# Side-chain replacements in a nanobody modelled against a Trk potassium transport subunit

A helical protein surface that mixes nonpolar patches with polar and charged groups poses a twofold problem: a binder must cover the nonpolar parts without stranding the others away from water or a partner. The site studied here was such a surface, on the NAD-binding subunit of the Trk K+ transport system from Streptomyces echinatus. All structures were computed, and every gain, loss or tie was likewise an estimate rather than a measurement.

Target sequence: MSAPYLIGNAASEQVLRRAGITYARGLVCAVDSDAENVYITLIAHSLNPSLAIVSRASEAASAERLTHAGASSVVSPYITSGRRMALLAVRPHVVDFLEFTRAGSSDVRIEEIRFDADSRLVGRPLRQACGGALPLLIRRADGALEPNPDPETAVQAGDTMIVFGDPGALRPIEDD

Starting nanobody: EVQLVESGGGLVQAGGSLRLSCVASGIIIRDSFMAWYRQPPGNERDWVATILDDLEVEADSVKGRFTVSRDNAKNTLYLQMNSLEPEDTATYYCWDHQNKIWGQGTLVTVSS

In silico complex, binder last:
Amino acid sequence: MSAPYLIGNAASEQVLRRAGITYARGLVCAVDSDAENVYITLIAHSLNPSLAIVSRASEAASAERLTHAGASSVVSPYITSGRRMALLAVRPHVVDFLEFTRAGSSDVRIEEIRFDADSRLVGRPLRQACGGALPLLIRRADGALEPNPDPETAVQAGDTMIVFGDPGALRPIEDD
Amino acid sequence: EVQLVESGGGLVQAGGSLRLSCVASGIIIRDSFMAWYRQPPGNERDWVATILDDLEVEADSVKGRFTVSRDNAKNTLYLQMNSLEPEDTATYYCWDHQNKIWGQGTLVTVSS
């Protein structure tokens, strides 16, 4: 699994094919031009409909076009920066906490765990499935989001769970 | 029930032209992501052209010869194929991205 994602300024079908787009699992479209990112997204998705595409948008109208062109996620540097500055002004310690969990300076992490039908944890209440880890959010298979889920809620196949904990708390869930 | 029905295929001599149609029913294709793919005999399905809103993109192999277009009033996607070559022989499929639906295909045979 040497190249699951591609990053680059790929403006042509030929460049994308040489980079292996037809068997890639993901693409990051991060060139400066919104129009070019739409173009790349549209071609890449046409060549590989299963591709997970994260695209950059400078403007809100471009974000909508990128989603329609097949982007899985759209990132806006200016909107993200403005939201972060607002959070620092109002909730500085929330920002500190998020940075603490991302940097390599602590053992605690926020992790994403996917449960498939083979998981031994499916059908168990969260209080039993998570042990010492704290479940923050469940995304159900149908896309429903359940923040701060009830500890009695059962884990279902197709769930993706956002959990917080140290390695000892997380390893049993990750190893499942 | 969502359906895509391709038509307009047939036998044509090299250098000729054909226009394929894909009529959509059960969905409105106005401004949506639609595409044409083709499967040459014994080969994998390959991308031909894509349209989203007014943005039209054709694969390098057909650039300058094929044009994708859409008639919103008729809920129909078109593929204009000019300067046909024997290598263009394939079954052509219409694709709707939103519903993940393929049409049944229409065969184009280009004789030399």
């Amino acid at each position: 699994m040497s190249a699951p994602y591609l990053i680059g300024n790929a403006a042509s079908e030929q460049v994308l094919r040489r980079a292996g787009i037809t068997y890639a699992r993901g693409l990051v479209c991060a060139v400066d031009s919104d129009a070019e990112n739409v173009y790349i997204t549209l071609i890449a998705h046409s060549l590989n409909p299963s591709l997970a595409i994260v695209s950059r948008a400078s403007e809100a109208a471009s974000a909508e076009r990128l989603t329609h062109a097949g982007a899985s996620s759209v990132v806006s540097p200016y909107i993200t920066s403005g939201r972060r500055m607002a959070l620092l002004a109002v909730r500085p310690h929330v920002v500190d906490f998020l940075e603490f969990t991302r940097a390599g300076s602590s053992d605690v992490r926020i992790e994403e765990i996917r449960f498939d039908a083979d998981s031994r944890l499916v059908g168990r209440p969260l209080r039993q499935a998570c042990g010492g880890a704290l479940p923050l959010l469940i995304r159900r298979a149908d896309g429903a989001l359940e923040p701060n889920p009830d500890p009695e809620t059962a884990v279902q196949a197709g769930d993706t769970m956002i959990v917080f904990g140290d390695p000892g708390a997380l390893r049993p869930i990750e190893d499942d | 029930e969502v359906q895509l029905v391709e038509s307009g295929g047939g036998l044509v001599q090299a250098g000729g032209s054909l226009r394929l149609s894909c009529v959509a029913s059960g969905i409105i294709i106005r401004d949506s992501f639609m595409a044409w793919y083709r499967q040459p005999p014994g080969n994998e399905r390959d991308w031909v052209a894509t349209i989203l809103d007014d943005l039209e993109v054709e694969a390098d192999s057909v650039k300058g010869r094929f044009t994708v277009s859409r008639d919103n009033a008729k809920n129909t996607l078109y593929l204009q194929m000019n300067s046909l070559e024997p290598e263009d022989t394939a079954t052509y499929y219409c694709w709707d991205h939103q519903n993940k639906i393929w049409g049944q295909g229409t065969l184009v045979t280009v004789s030399s």

Residues are numbered sequentially along each chain, not by an antibody scheme. Each design was made from the running best, initially the starting nanobody, and compared with it.

## 1. K100R

The binder's Lys100, in CDR3, had no lasting contact with the target. With arginine there, the design scored level with the running best, and the replacement was dropped. Arg100 found no partner either, although the binder's Leu55 picked up the target's Tyr39. Exchanging two positive side chains outside the interface probably mattered little.

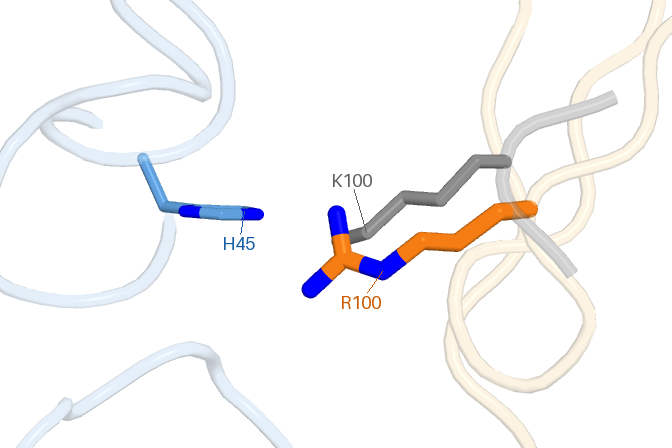
K100R near the target's His45, with the old side chain gray, the new one orange and target residues blue. These views use one predicted model apiece and draw its polar contacts as dashes; some don't hold up in repeat predictions, and the text doesn't count them.

## 2. F33Y + T50D

Phe33 in the binder's CDR1 rested against the target's Leu42, His45 and Ala69. Thr50 in CDR2 also touched Leu42 and hydrogen-bonded to the target's Ser46. The design scored far below the running best, and no reliable pose emerged. Both replacements added polarity beside Leu42, a plausible cost, but this design could not separate them.

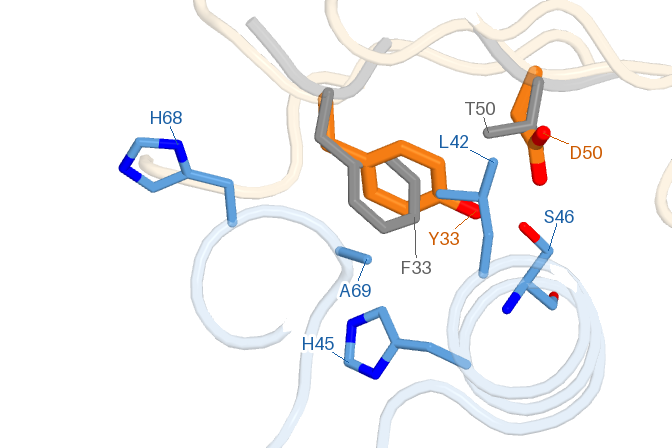
F33Y + T50D in superimposed designs, with the target's Leu42, His45, Ser46 and Ala69.

## 3. F33H + T50I + L55F

Three binder residues that shared the target's Leu42 were replaced: Phe33, Thr50 and CDR2's Leu55. The design tied with the running best and was set aside. The nanobody sat differently, with His33 on Leu42, Ile50 on Tyr39 and Leu42, and Phe55 against the target's Glu64, Arg65 and His68. New packing may have offset the hydrogen bond that isoleucine could not make.

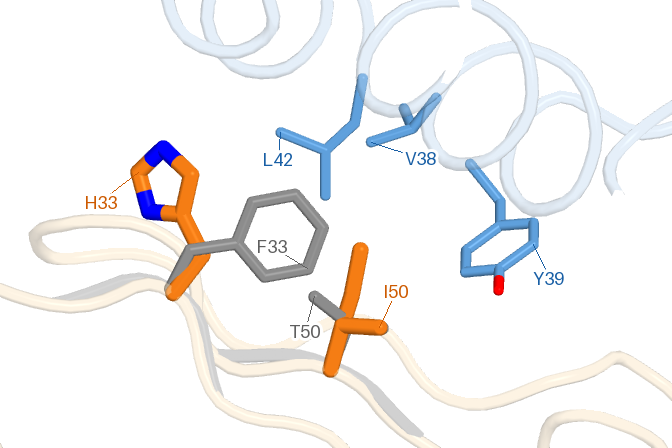
F33H + T50I in superimposed designs, with the target's Val38, Tyr39 and Leu42.

## 4. D53L

Asp53 in the binder's CDR2 formed a salt bridge with the target's Arg65. Leucine there scored below the running best and left the placement uncertain. The likely reason was the loss of a negative partner for the arginine.

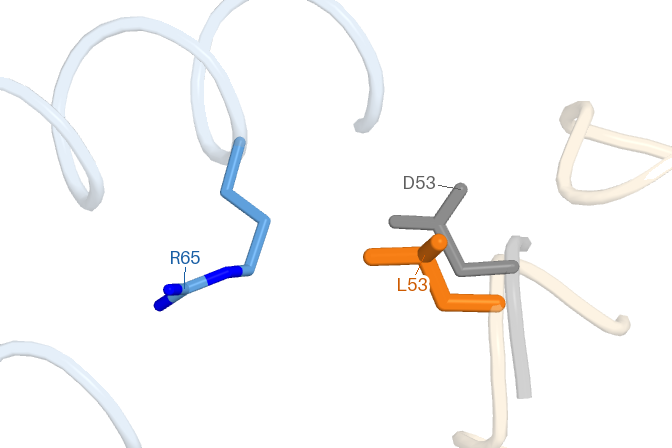
D53L with the target's Arg65.

## 5. L55F + V57Y + H97Y

In the binder's CDR2, Leu55 touched the target's Leu42, and Val57 lay against Tyr39 and Ile43. His97 in CDR3 both contacted and hydrogen-bonded to the target's His45. This design scored far below the running best, with no dependable model of the complex. Three larger rings may have crowded the interface, though none could be singled out.

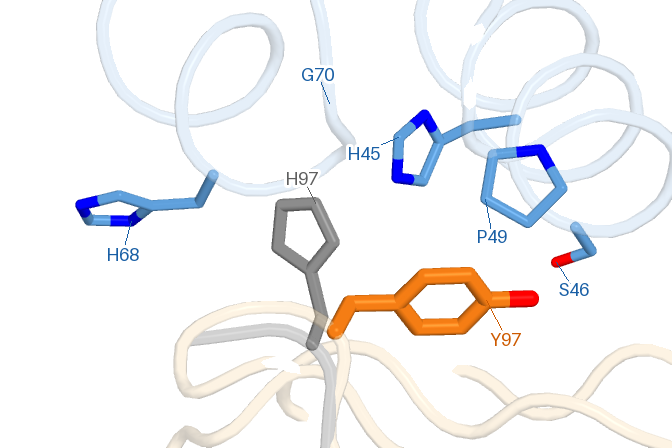
H97Y in superimposed designs, with the target's His45, Ser46, Pro49 and His68.

## 6. V57I

The binder's Val57, on the target's Tyr39 and Ile43, was lengthened by one carbon. The design scored above the running best and took its place. Ile57 kept both contacts and also reached Leu42, suggesting that it filled spare room on this nonpolar patch while retaining valine's branched shape.

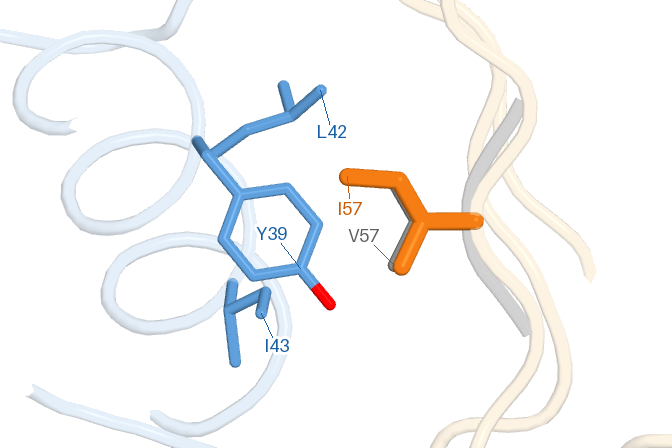
V57I with the target's Tyr39, Leu42 and Ile43.

## 7. F33N + D53P + L55V

The binder's Phe33 covered the target's Leu42, His45 and Ala69, Asp53 paired with Arg65, and Leu55 now only grazed Val38 and Arg65. The design scored below the running best and could not be placed with confidence. Losing the negative charge at 53 may again have contributed, as might a polar amide at 33 or proline's constraint on the loop.

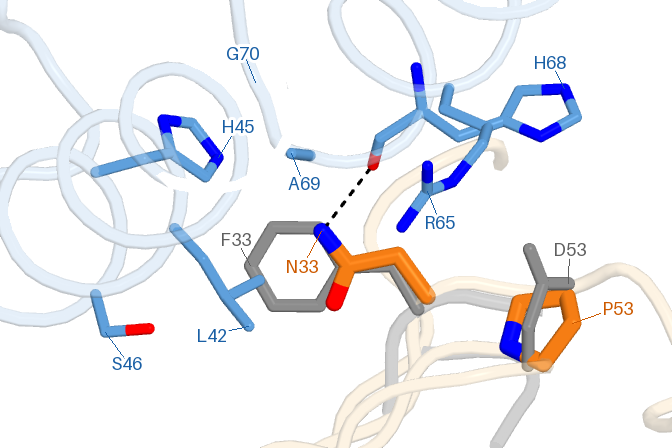
F33N + D53P with the target's Leu42, His45, Arg65 and Ala69.

## 8. T50D

The binder's Thr50, hydrogen-bonded to the target's Ser46, was replaced alone. Aspartate scored far below the running best and gave no trustworthy pose. Since isoleucine had been tolerated in design 3, albeit with other replacements and another pose, burying a charge near Leu42 seemed a likelier cause than losing the hydroxyl. This replacement could by itself have accounted for design 2.

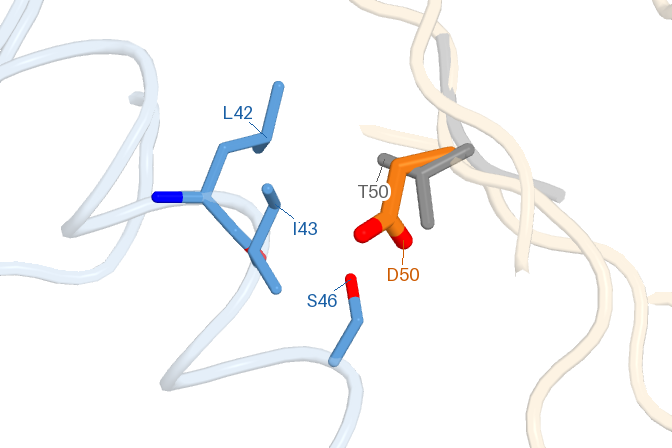
T50D in superimposed designs, with the target's Leu42, Ile43 and Ser46.

## 9. I57F

The binder's Ile57 sat against the target's Tyr39, Leu42 and Ile43. With phenylalanine, the design scored far below the running best and lacked a well-defined pose. The space apparently suited a branched aliphatic group but not a broad ring, consistent with the tyrosine in design 5.

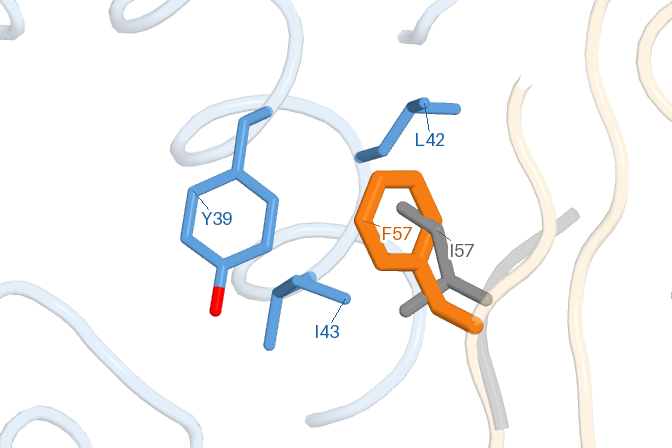
I57F with the target's Tyr39, Leu42 and Ile43.

## 10. Q98R

Gln98 in the binder's CDR3 made no persistent contact with the target. Arginine scored about even with the running best and was not retained. It also remained unengaged, so its charge presumably had nothing to act on.

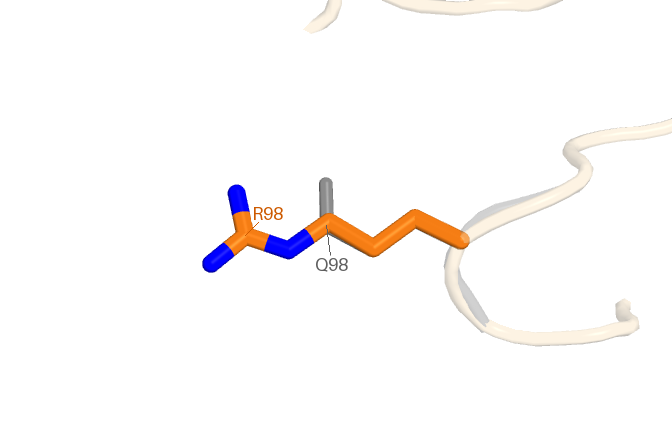
Q98R, with no target residue near enough to be drawn.

## 11. D53Y + W95Y + H97L

The binder's Asp53 paired with the target's Arg65. In CDR3, Trp95 and His97 both leaned on the target's His45, with His97 adding a hydrogen bond. The design scored far below the running best, and its pose was unresolved. Giving up the salt bridge while altering both partners of His45 may have weakened two regions at once.

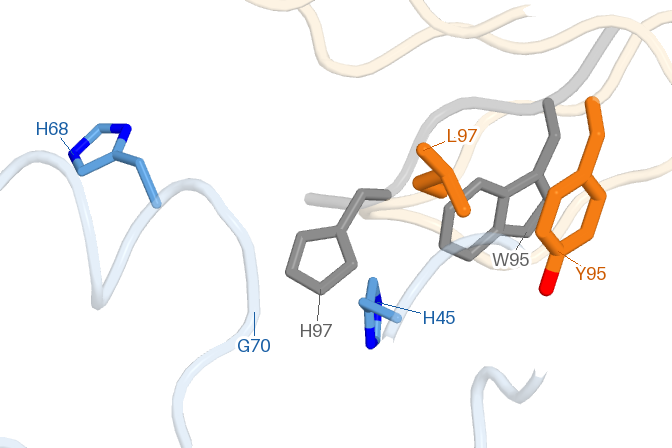
W95Y + H97L with the target's His45, His68 and Gly70.

## 12. T50S + L52R + D54Y

In the binder's CDR2, Thr50 hydrogen-bonded to the target's Ser46, Leu52 nestled against Leu42, His68 and Ala69, and Asp54 formed a salt bridge with Arg65. The design scored far below the running best, with no credible placement. Arginine on a largely nonpolar patch near Arg65 was one possible cause, and the lost acid at 54 another.

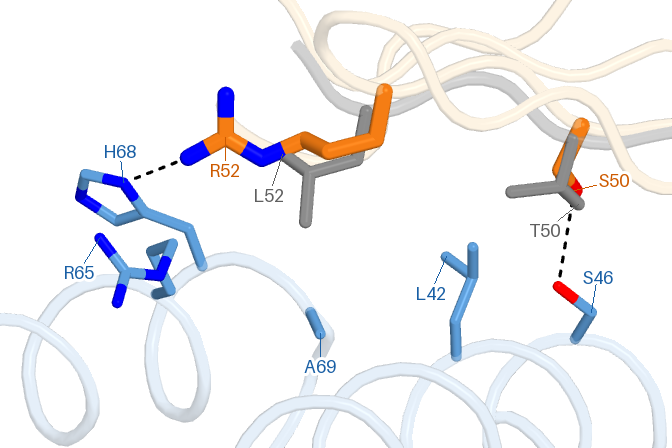
T50S + L52R with the target's Leu42, Ser46, Arg65, His68 and Ala69.

## 13. I28T + L52F + H97G

Ile28 in the binder's CDR1 had no regular target contact, Leu52 touched Leu42, His68 and Ala69, and His97 engaged the target's His45. The design scored on a par with the running best and was not adopted. Thr28 stayed clear of the target, Phe52 added Val38 and Arg65 to leucine's contacts, and Gly97 merely brushed His45. Elsewhere, the binder's Trp95 gained the target's Pro49, while framework Trp47 lost Ile43. Broader packing at 52 may have balanced the loss at 97.

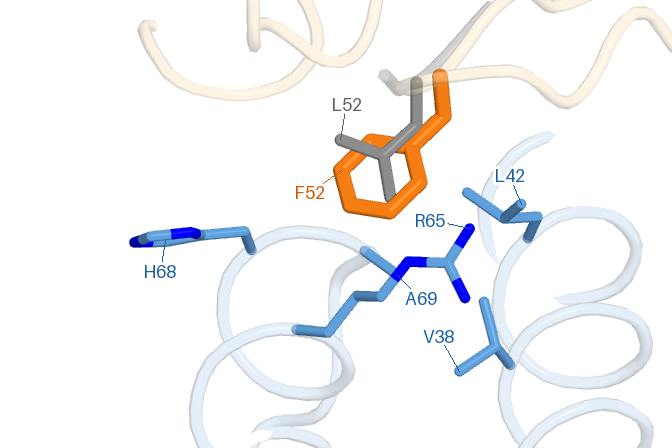
L52F with the target's Val38, Leu42, Arg65, His68 and Ala69.

## 14. L52F + D53E

The binder's Leu52 lay on the target's Leu42, His68 and Ala69, beside the salt bridge from Asp53 to Arg65. This pair of replacements scored above the running best and was carried forward. Phe52 again extended to Val38 and Arg65, and Glu53 preserved the salt bridge. Wider packing with the charge retained was a reasonable explanation, although neither replacement was tested alone.

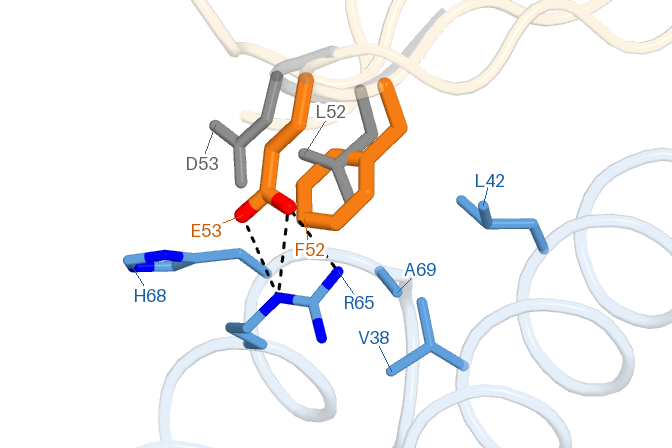
L52F + D53E with the target's Val38, Leu42, Arg65, His68 and Ala69.

## 15. F33A + L55W + Q98R

The binder's Phe33 contacted the target's Leu42, His45 and Ala69, Leu55 only skimmed Val38 and Leu42, and Gln98 was unengaged. The design scored above the running best and succeeded it.

Ala33 had only faint contact with Leu42, His68 and Ala69, whereas Trp55 covered Val38, Tyr39 and Leu42. Arg98 now formed a salt bridge with the target's Glu64, lay along Thr67 and His68, and hydrogen-bonded to His68. Elsewhere in the binder, Asp31 gained a backbone hydrogen bond to His68, Tyr37 reached Pro49 and Thr50 regained Leu42. Ile57 lost Leu42, and His97 lost its hydrogen bond to His45.

Because Q98R alone had made no difference, its new contacts probably depended on the surrounding replacements. Removing the ring at 33 may have let CDR3 approach more closely, but the individual contributions remained unknown.

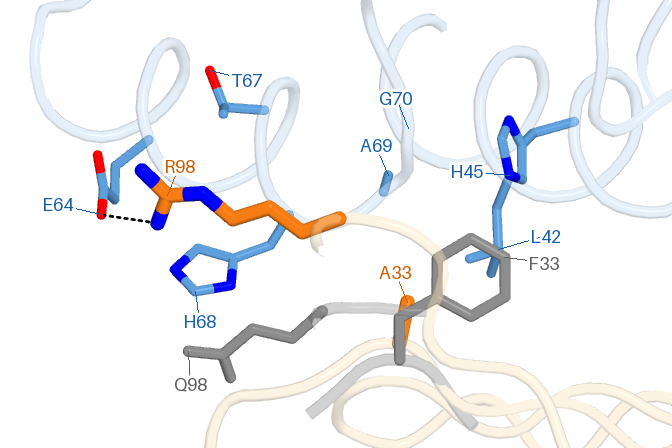
F33A + Q98R with the target's Leu42, His45, Glu64, Thr67, His68 and Ala69.

## What the predictions favored at this site

Design 15 was the overall best, carrying F33A + L52F + D53E + L55W + V57I + Q98R. It scored far above the starting nanobody, and its interface was predicted with confidence.

Final nanobody: EVQLVESGGGLVQAGGSLRLSCVASGIIIRDSAMAWYRQPPGNERDWVATIFEDWEIEADSVKGRFTVSRDNAKNTLYLQMNSLEPEDTATYYCWDHRNKIWGQGTLVTVSS

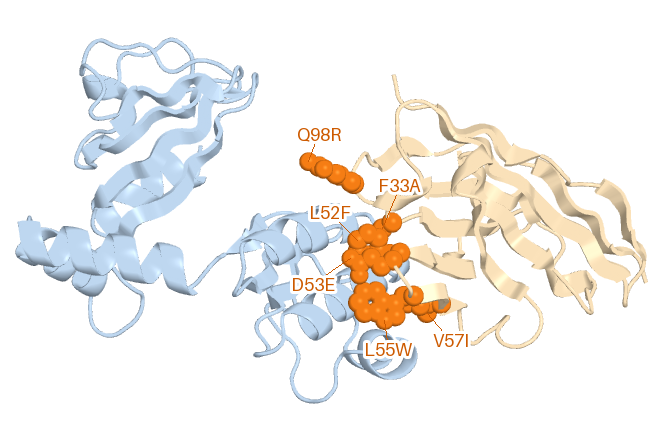
The final complex, with the target pale blue, the binder pale orange and side chains that differ from the start as orange spheres.

The predictions favored nonpolar coverage of the target's Val38, Tyr39, Leu42 and Ile43, with rings at binder positions 52 and 55 and a branched aliphatic side chain at 57. Around this patch, they favored an acid at 53 for Arg65, threonine at 50 for Ser46 and, alongside a small residue at 33, arginine at 98 for Glu64 and His68.

The binder's unchanged Trp95 and His97 covered the target's His45, with Trp95 hydrogen-bonding to it and His97 to Ser46 and the Ala69 backbone. Framework Tyr37 and Trp47 flanked Ser46, and Asp60 made a backbone hydrogen bond to the target's Glu13 despite their like charges.

The clearest things to avoid, by these predictions, were aspartate at 50, an aromatic ring at 57 and loss of the acid at 53. Arginine at 52 was also suspect, though it was tried only in combination.